# A nanobody against a DUF3969 family protein from Marininema halotolerans

The target is a DUF3969 family protein from Marininema halotolerans, or possibly one domain of it, and the binder is a 122-residue nanobody. Every structure and binding effect described here is computed, not measured.

Target sequence: MKIEVNKKVEMEQLSLVICIGLLQAFKEGALTLEEIEQYFFSPYTAKKLEQIGLDKKITDIVWMGCELEDIASLIPGELNNEISSLINVSLKEIDKIKNKQLPDKLLR

Starting nanobody: EVQLQASGGGFVQPGGSLRLSCAASGATFRTLSEGWFRQAPGKEREFVSAIYTLLGDRHYYADSVKGRFTISRDNSKNTVYLQMNSLRAEDTATYYCAWLVYGSDDLTWRYWGQGTQVTVSS

Backbone model:
């Protein structure tokens, strides 16, 4: 399966949707922390999105996801609140993105 | 390499206050969090407080210090503070500042400062 996104606004929307989906799956126990890190929440991904030139708030959400392992280890009682906060910030950033055109189909 | 200088420890009576400072210098890194840990003799090092700075400052505290300790930072001085109020004998420990950073190797690293002694006794 191949996914292709060519417009910056669509890359930003998709990145935020991926963040929300992974964070919610982790919150519900459907994915592990290691799995969401492998998929998207890593310095590798954050740097790739920066190279593409995505908005800093979006790349900062990915960087905040990289903090979750540290939070889980040091302050596990705050982990659920942090996940919920990241989901909420991601939703607010989606709401700020106003695209007057429907996005292109993702699958190729 | 980041170098962390912790200061402000001392001897204080129960109920007293101290303010710890942690100044950073050295190579530039993206800092993910800045925090304080403590270790009493014969015990494991434990988390005290941290600031995570992305998308606005988020402050966290160990349950044992909530309501008594306040973490803050001065971005212009690259310095983190720990205001400790209503000190108790069980707060006696060596206090360490620590920074979580990411490096050029795409890994995250935690750097530790030298400790500063806090002693709370009658």
């Amino acid at each position: 399966m191949k996914i292709e996104v060519n417009k910056k606004v669509e890359m930003e929307q998709l990145s935020l949707v991926i963040c929300i989906g992974l964070l919610q799956a982790f919150k519900e126990g459907a994915l592990t922390l290691e799995e969401i890190e492998q998929y998207f929440f890593s310095p590798y991904t954050a740097k790739k999105l920066e190279q593409i030139g995505l908005d800093k708030k979006i790349t900062d959400i990915v960087w905040m996801g990289c903090e979750l392992e540290d939070i889980a280890s040091l302050i596990p009682g705050e982990l659920n609140n942090e996940i919920s906060s990241l989901i909420n910030v991601s939703l607010k950033e989606i709401d700020k993105i106003k695209n007057k055109q429907l996005p292109d189909k993702l699958l190729r | 390499e980041v170098q962390l200088q912790a200061s402000g420890g001392g001897f204080v009576q129960p109920g007293g206050s101290l303010r710890l400072s942690c100044a950073a210098s050295g190579a530039t890194f993206r800092t993910l969090s800045e925090g304080w840990f403590r270790q009493a003799p014969g015990k494991e090092r434990e988390f005290v407080s941290a600031i995570y700075t992305l998308l606005g400052d988020r402050h966290y505290y160990a349950d044992s210090v909530k309501g008594r300790f306040t973490i803050s930072r001065d971005n212009s001085k690259n310095t983190v503070y720990l205001q400790m109020n209503s000190l108790r004998a069980e707060d006696t420990a060596t206090y360490y500042c620590a920074w979580l950073v990411y490096g050029s190797d795409d890994l995250t690293w935690r750097y530790w400062g030298q400790g500063t002694q806090v002693t709370v006794s009658s």

Numbering runs sequentially along each chain and follows no antibody scheme.

The starting design lies across a largely helical surface, where the target's hydrophobic Trp63, Met64, Ile71, Leu74 and Ile75 sit among acidic residues such as Asp60, Glu67, Asp70 and Glu82. In the nanobody's CDR2, Leu54 and Leu55 cover the stretch around Met64, Tyr52 hydrogen-bonds to Asp70, and Arg58 forms salt bridges with Glu67 and Glu82. Framework residues Phe37, Phe47 and Tyr60 rest against the target's Leu74 and Ile75. Arg30 of CDR1 pairs with the target's Glu50, while Asp106 and Arg110 of CDR3 pair with its Lys47 and Asp70, respectively. Each mutant is made from the best design so far and compared with it.

1. Changing leucine 54 to proline, in CDR2, makes for a better predicted binder. The leucine lies against the target's Trp63 and Met64, and the proline keeps both while also reaching Asp60. Its ring restricts the backbone, so it may hold the loop in a shape that suits this helix. The proline is carried forward.

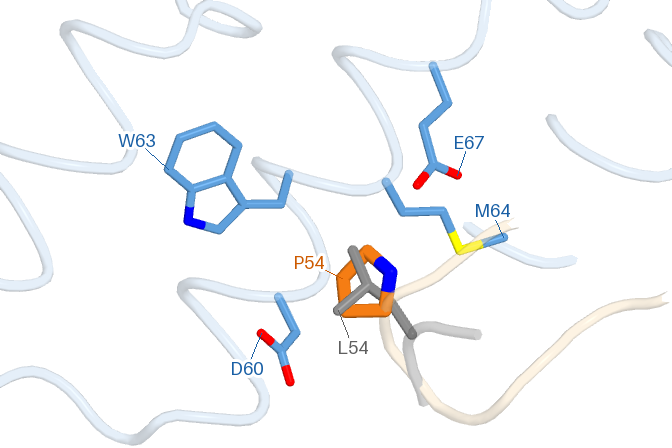
Leucine 54 to proline beside the target's Asp60, Trp63, Met64 and Glu67, with the old side chain in gray, the new one in orange and target residues in blue. The close-ups each come from a single predicted structure, whose polar contacts are dashed; the text counts only contacts that most of the models share.

2. The glutamate 34 to methionine mutant shows reduced predicted binding. Neither side chain at this CDR1 position makes lasting contact with the target, yet the binder's Pro54 loses Asp60 and its Tyr102 loses Lys47. The effect is presumably indirect, and the contacts do not reveal its cause. Glu34 stays.

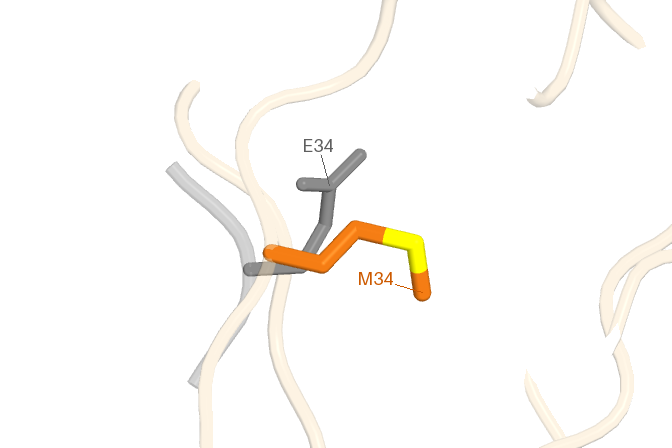
Glutamate 34 to methionine, with no target residue near enough to draw.

3. Arginine 110 to aspartate, in CDR3, is a predicted step back from the best design so far. The arginine forms a salt bridge with the target's Asp70, whereas the aspartate finds no stable partner. Reversing a charge beside an acidic surface probably accounts for the loss, which a new hydrogen bond from the binder's Leu55 backbone to Asp60 does not offset. Arg110 is retained.

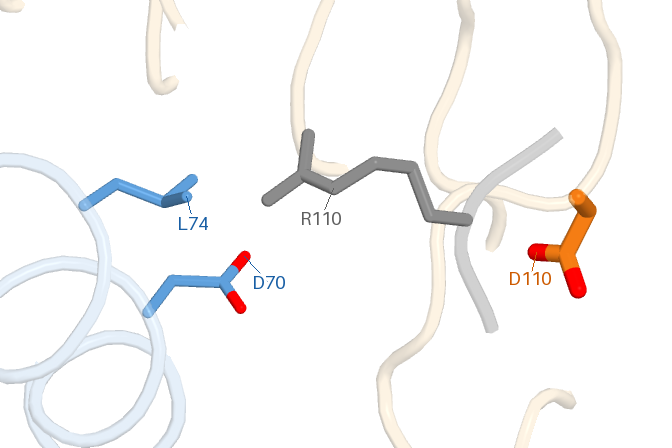
Arginine 110 to aspartate, shown with the target's Asp70 and Leu74.

4. Arginine 58 to lysine, in CDR2, is predicted to be about neutral for binding. The arginine touches the target's Met64 and bridges Glu67 and Glu82. The lysine gives up Met64 and Glu67, but keeps the Glu82 salt bridge and hydrogen-bonds to Ser85. Either positive side chain seems able to serve here, and the arginine remains.

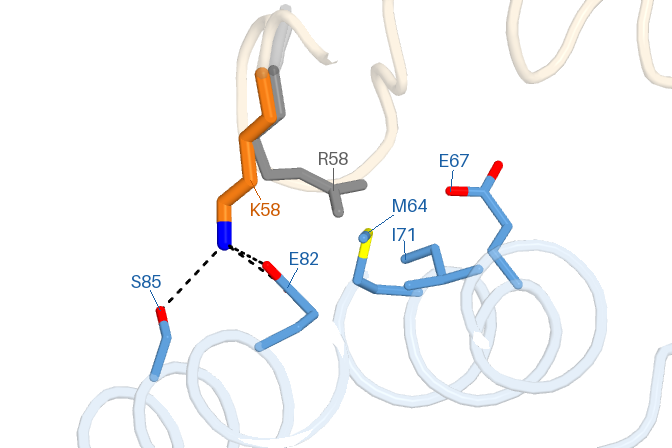
Arginine 58 to lysine among the target's Met64, Glu67, Ile71, Glu82 and Ser85.

5. Replacing leucine 32 with asparagine, in CDR1, makes for a worse binder in the model. In the best design so far the leucine leans on the target's Trp63, but the polar asparagine holds on to nothing. CDR3 gains hydrogen bonds, from Tyr102 to the target's Glu67 and from the Gly103 backbone to its Lys47, though these apparently cannot make up for the lost packing. Leu32 stays.

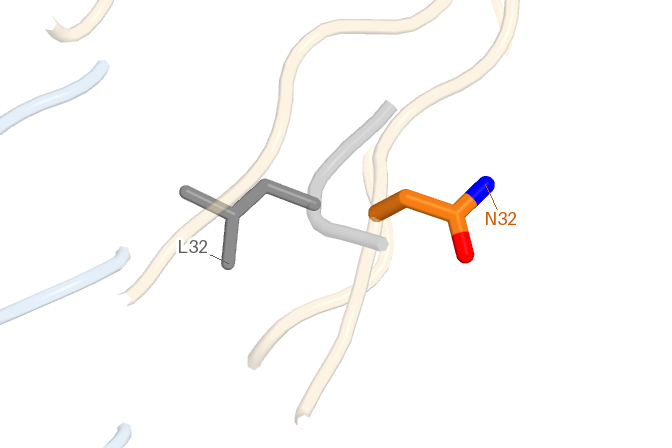
Leucine 32 to asparagine, with the old binder laid onto the new pose and no target residue close enough to draw.

6. The leucine 100 to lysine mutant shows improved predicted binding. This CDR3 leucine presses against the target's Asp70 without being able to compensate its charge. The lysine forms salt bridges with both Glu67 and Asp70, which lie about a helical turn apart, and that match of charges is the likely source of the gain. The binder's Leu107 also comes to rest on the target's Pro43. Lys100 is carried forward with Pro54.

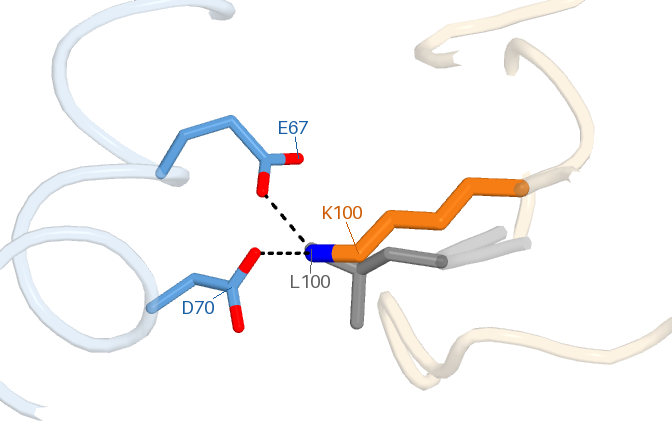
Leucine 100 to lysine next to the target's Glu67 and Asp70.

7. Leucine 107 to threonine, also in CDR3, is computed to be about level with the best design so far. The leucine sits on the target's Pro43 and Cys66, while the smaller threonine only grazes these and Glu67. Close packing here seems to contribute little. The leucine is kept.

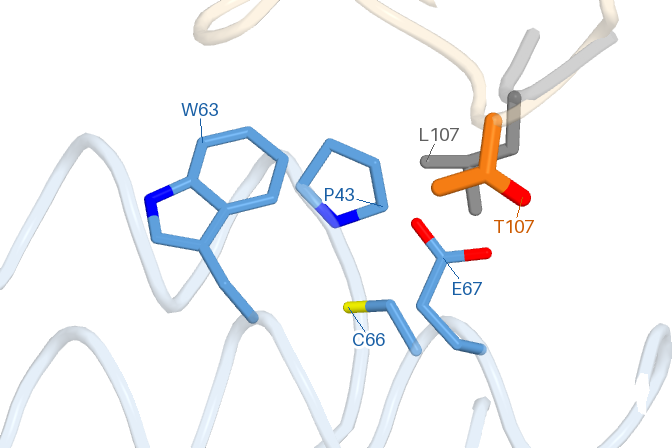
Leucine 107 to threonine, with the target's Pro43, Trp63, Cys66 and Glu67.

8. Tyrosine 52 to tryptophan, in CDR2, is predicted to favor binding. Both rings lie against the target's Met64 and Glu67, but the hydrogen bond moves from Asp70 to Glu67. The binder's Lys100 now packs against Glu67 as well, while Pro54 loses Trp63 and Leu55 loses Met64. The broader indole may cover this patch better while still offering a donor to a carboxylate. Trp52 joins Pro54 and Lys100.

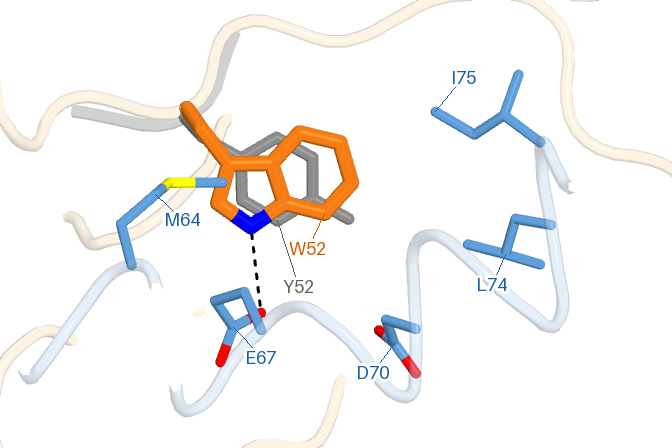
Tyrosine 52 to tryptophan amid the target's Met64, Glu67, Asp70, Leu74 and Ile75.

9. With Trp52 in place, leucine 107 to threonine makes for an essentially unchanged predicted binder. Firm contact with the target's Pro43 and Cys66 gives way to a light brush against Cys66, Glu67 and Asp70. The same result in both backgrounds suggests that the leucine's bulk is dispensable, but with nothing gained, Leu107 remains.

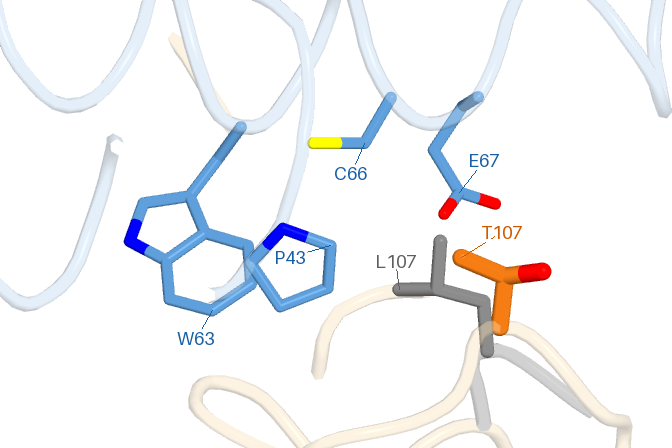
Leucine 107 to threonine in the Trp52 background, near the target's Pro43, Trp63, Cys66 and Glu67.

10. The leucine 107 to arginine mutant shows about the same predicted binding. The arginine keeps the leucine's contact with the target's Pro43, hydrogen-bonds to the Cys66 backbone, and reaches Glu37 and Glu69 to form salt bridges. These look attractive, but the cost of desolvating and ordering a long charged side chain may cancel their benefit. The substitution is not adopted.

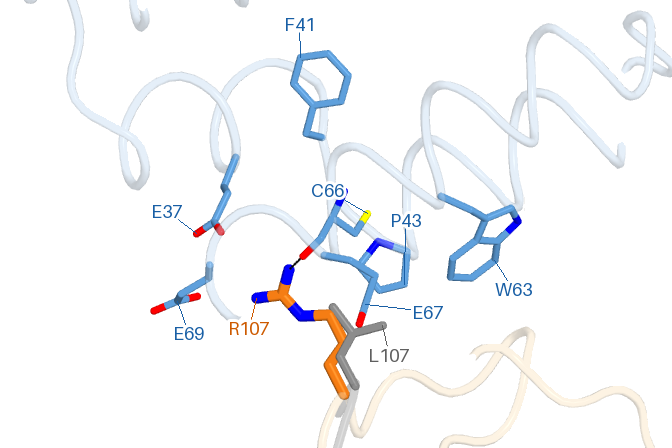
Leucine 107 to arginine, with the target's Glu37, Phe41, Pro43, Trp63, Cys66, Glu67 and Glu69.

11. Aspartate 105 to glutamate, in CDR3, brings no clear predicted change from the best design so far. Both acids form a salt bridge with the target's Lys47, whose flexible side chain can probably accommodate the extra methylene. Asp105 stays.

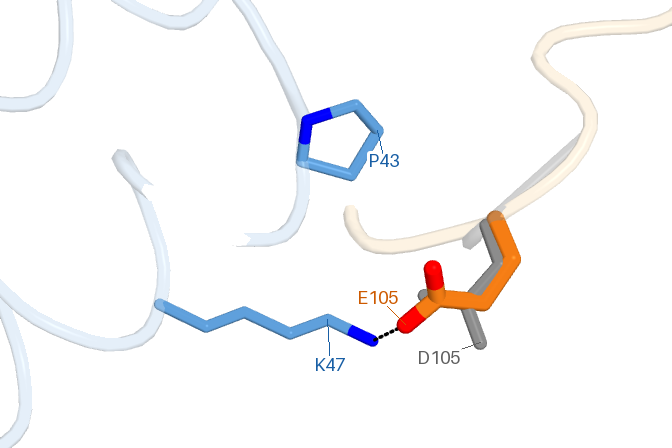
Aspartate 105 to glutamate beside the target's Pro43 and Lys47.

12. Lysine 100 to tyrosine is predicted to be strongly unfavorable. The ring still lies against the target's Glu67 and Asp70, but the salt bridges to both are gone. The binder also loses the hydrogen bonds from Tyr102 to Glu50 and Trp63, and from the Leu55 backbone to Asp60, despite new contacts such as an Arg30 salt bridge to Glu50. Together with the leucine that first stood here, this argues that the site needs positive charge more than bulk. Lys100 is retained.

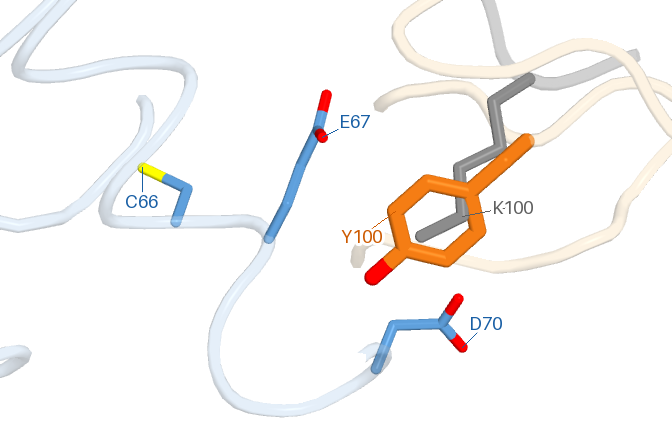
Lysine 100 to tyrosine, shown with the target's Cys66, Glu67 and Asp70.

13. Changing tryptophan 52 to asparagine makes for a worse predicted binder. The asparagine still touches the target's Met64, but neither packs against Glu67 nor hydrogen-bonds to it. The binder's Ser33 picks up a hydrogen bond to Glu67, while its Phe37 comes away from Leu74. Tryptophan outperforms both tyrosine and asparagine in the model, which points to the value of a large aromatic surface. Trp52 stays.

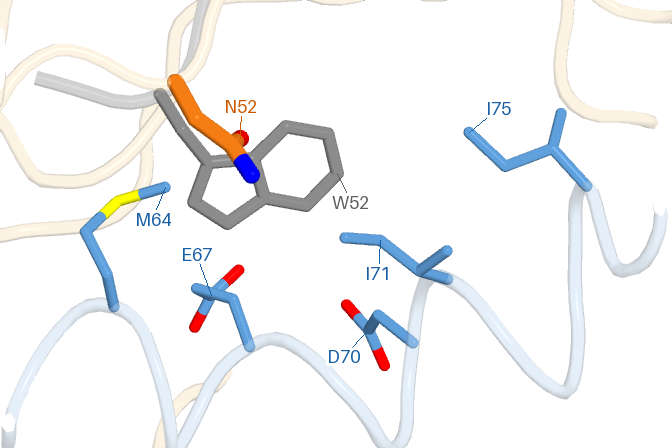
Tryptophan 52 to asparagine among the target's Met64, Glu67, Asp70, Ile71 and Ile75.

14. The leucine 55 to valine mutant shows weaker predicted binding. This CDR2 leucine contacts the target's Lys57, Asp60 and Ile61, and its backbone hydrogen-bonds to Asp60. The valine trades Lys57 for Met64 and Leu86 and lacks that bond, and the binder's Tyr102 loses its bonds to Glu50 and Trp63. The shorter, beta-branched side chain may seat the loop differently, at a cost to these polar contacts. Leu55 is kept.

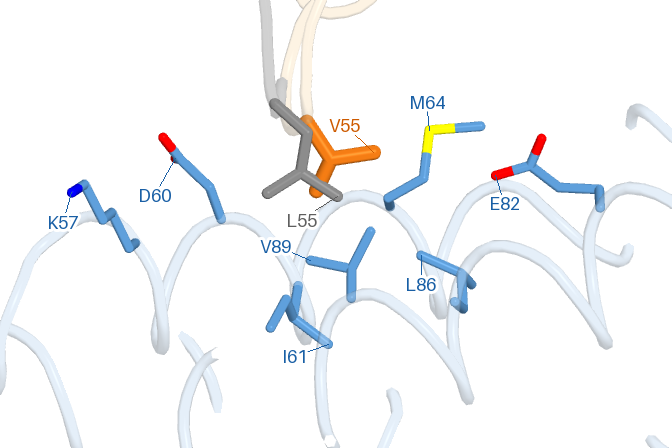
Leucine 55 to valine, with the target's Lys57, Asp60, Ile61, Met64, Glu82, Leu86 and Val89.

15. Proline 54 to glutamate is computed to fall far below the best design so far. The proline rests on the target's Asp60 and Met64. The glutamate packs against Trp63 and Met64, but brings a negative charge close to Glu67. The binder's Leu55 also loses its backbone bond to Asp60, and Lys100 no longer packs against Glu67. Repulsion, perhaps compounded by a looser loop, is the likely explanation. Pro54 remains.

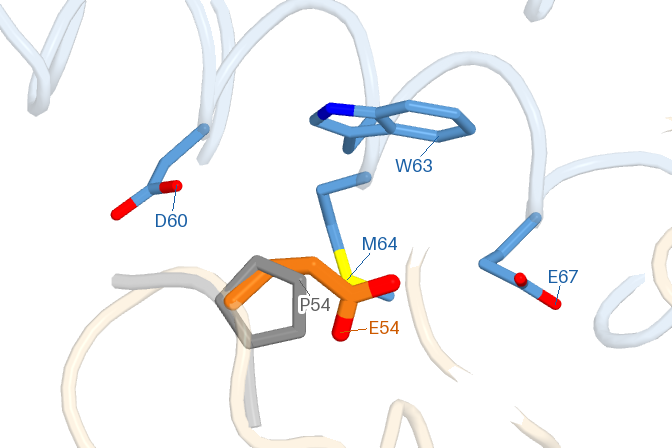
Proline 54 to glutamate near the target's Asp60, Trp63, Met64 and Glu67.

16. Leucine 107 to methionine is unfavorable for predicted binding. The methionine keeps the target's Pro43 and Cys66 and adds Glu67, while the binder's distant Leu55 loses Lys57 and its backbone bond to Asp60. That bond is also lost with the tolerated threonine, and the larger arginine is tolerated too, so neither the contacts nor size readily explain the result. Leu107 stays.

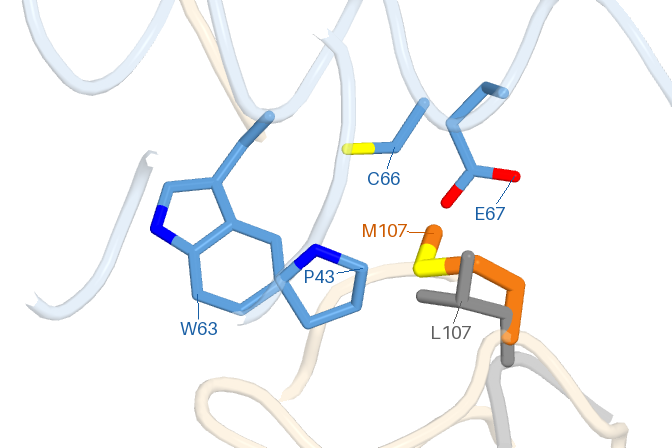
Leucine 107 to methionine beside the target's Pro43, Trp63, Cys66 and Glu67.

17. Replacing glycine 103 with glutamate, in CDR3, makes for a roughly unchanged binder in the model. The glycine backbone hydrogen-bonds to the target's Lys47, whereas the glutamate only skims that lysine and forms no salt bridge. The binder's Tyr102 loses its hydrogen bonds, but Leu32 gains contact with Trp63 and Arg30 is no longer close to the like-charged Lys56, so the changes may balance. Gly103 is kept.

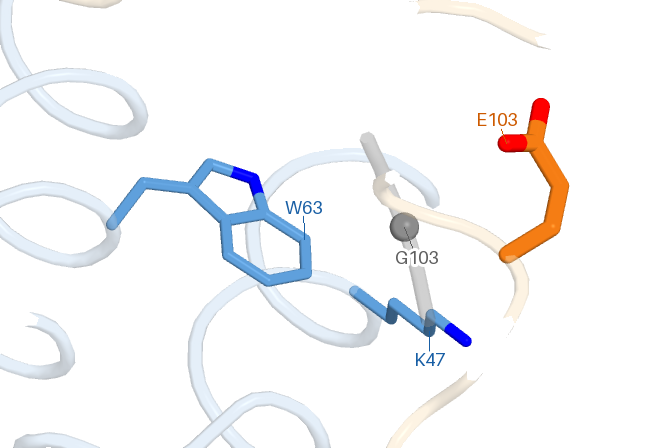
Glycine 103 to glutamate, shown with the target's Lys47 and Trp63.

The best design overall is mutant 8, which combines leucine 54 to proline, leucine 100 to lysine and tyrosine 52 to tryptophan. It is predicted to bind far better than the starting nanobody, and its interface is modelled with confidence.

Final nanobody: EVQLQASGGGFVQPGGSLRLSCAASGATFRTLSEGWFRQAPGKEREFVSAIWTPLGDRHYYADSVKGRFTISRDNSKNTVYLQMNSLRAEDTATYYCAWKVYGSDDLTWRYWGQGTQVTVSS

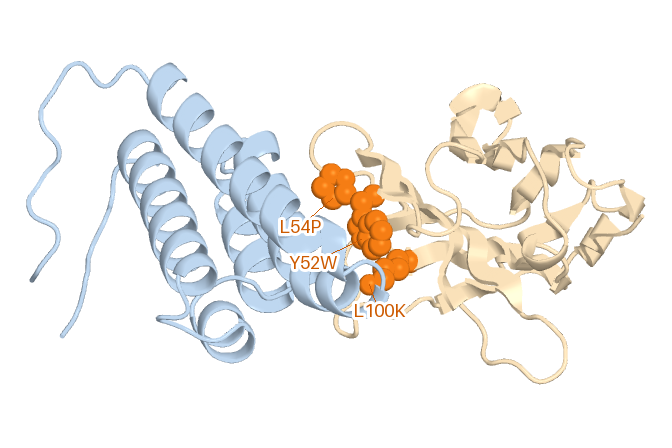
The final complex, with the target in pale blue, the nanobody in pale orange and the side chains that differ from the start as orange spheres.

The predictions favor a binder organized around the target's Met64, Glu67 and Asp70. That means a lysine at binder position 100 to pair with both acids, and a large aromatic donor, Trp52, to cover Met64 and hydrogen-bond to Glu67. Alongside these, the model prefers a compact, uncharged proline at 54, leucine over valine at 55, and leucine over asparagine at 32. Arginine or lysine at 58 suits the target's Glu82, and either acid at 105 suits its Lys47. The binder's Phe37, Phe47 and Tyr60 cover the target's Leu74 and Ile75, although their contribution is untested.

The predictions disfavor negative charge near the acidic patch, as at binder positions 54 and 110, an uncharged residue at 100, and a small polar one at 52. Glu34 is better left than changed to methionine, even without a steady target contact. Position 107 accepts threonine or arginine, though not methionine, and its extra contacts bring no predicted gain.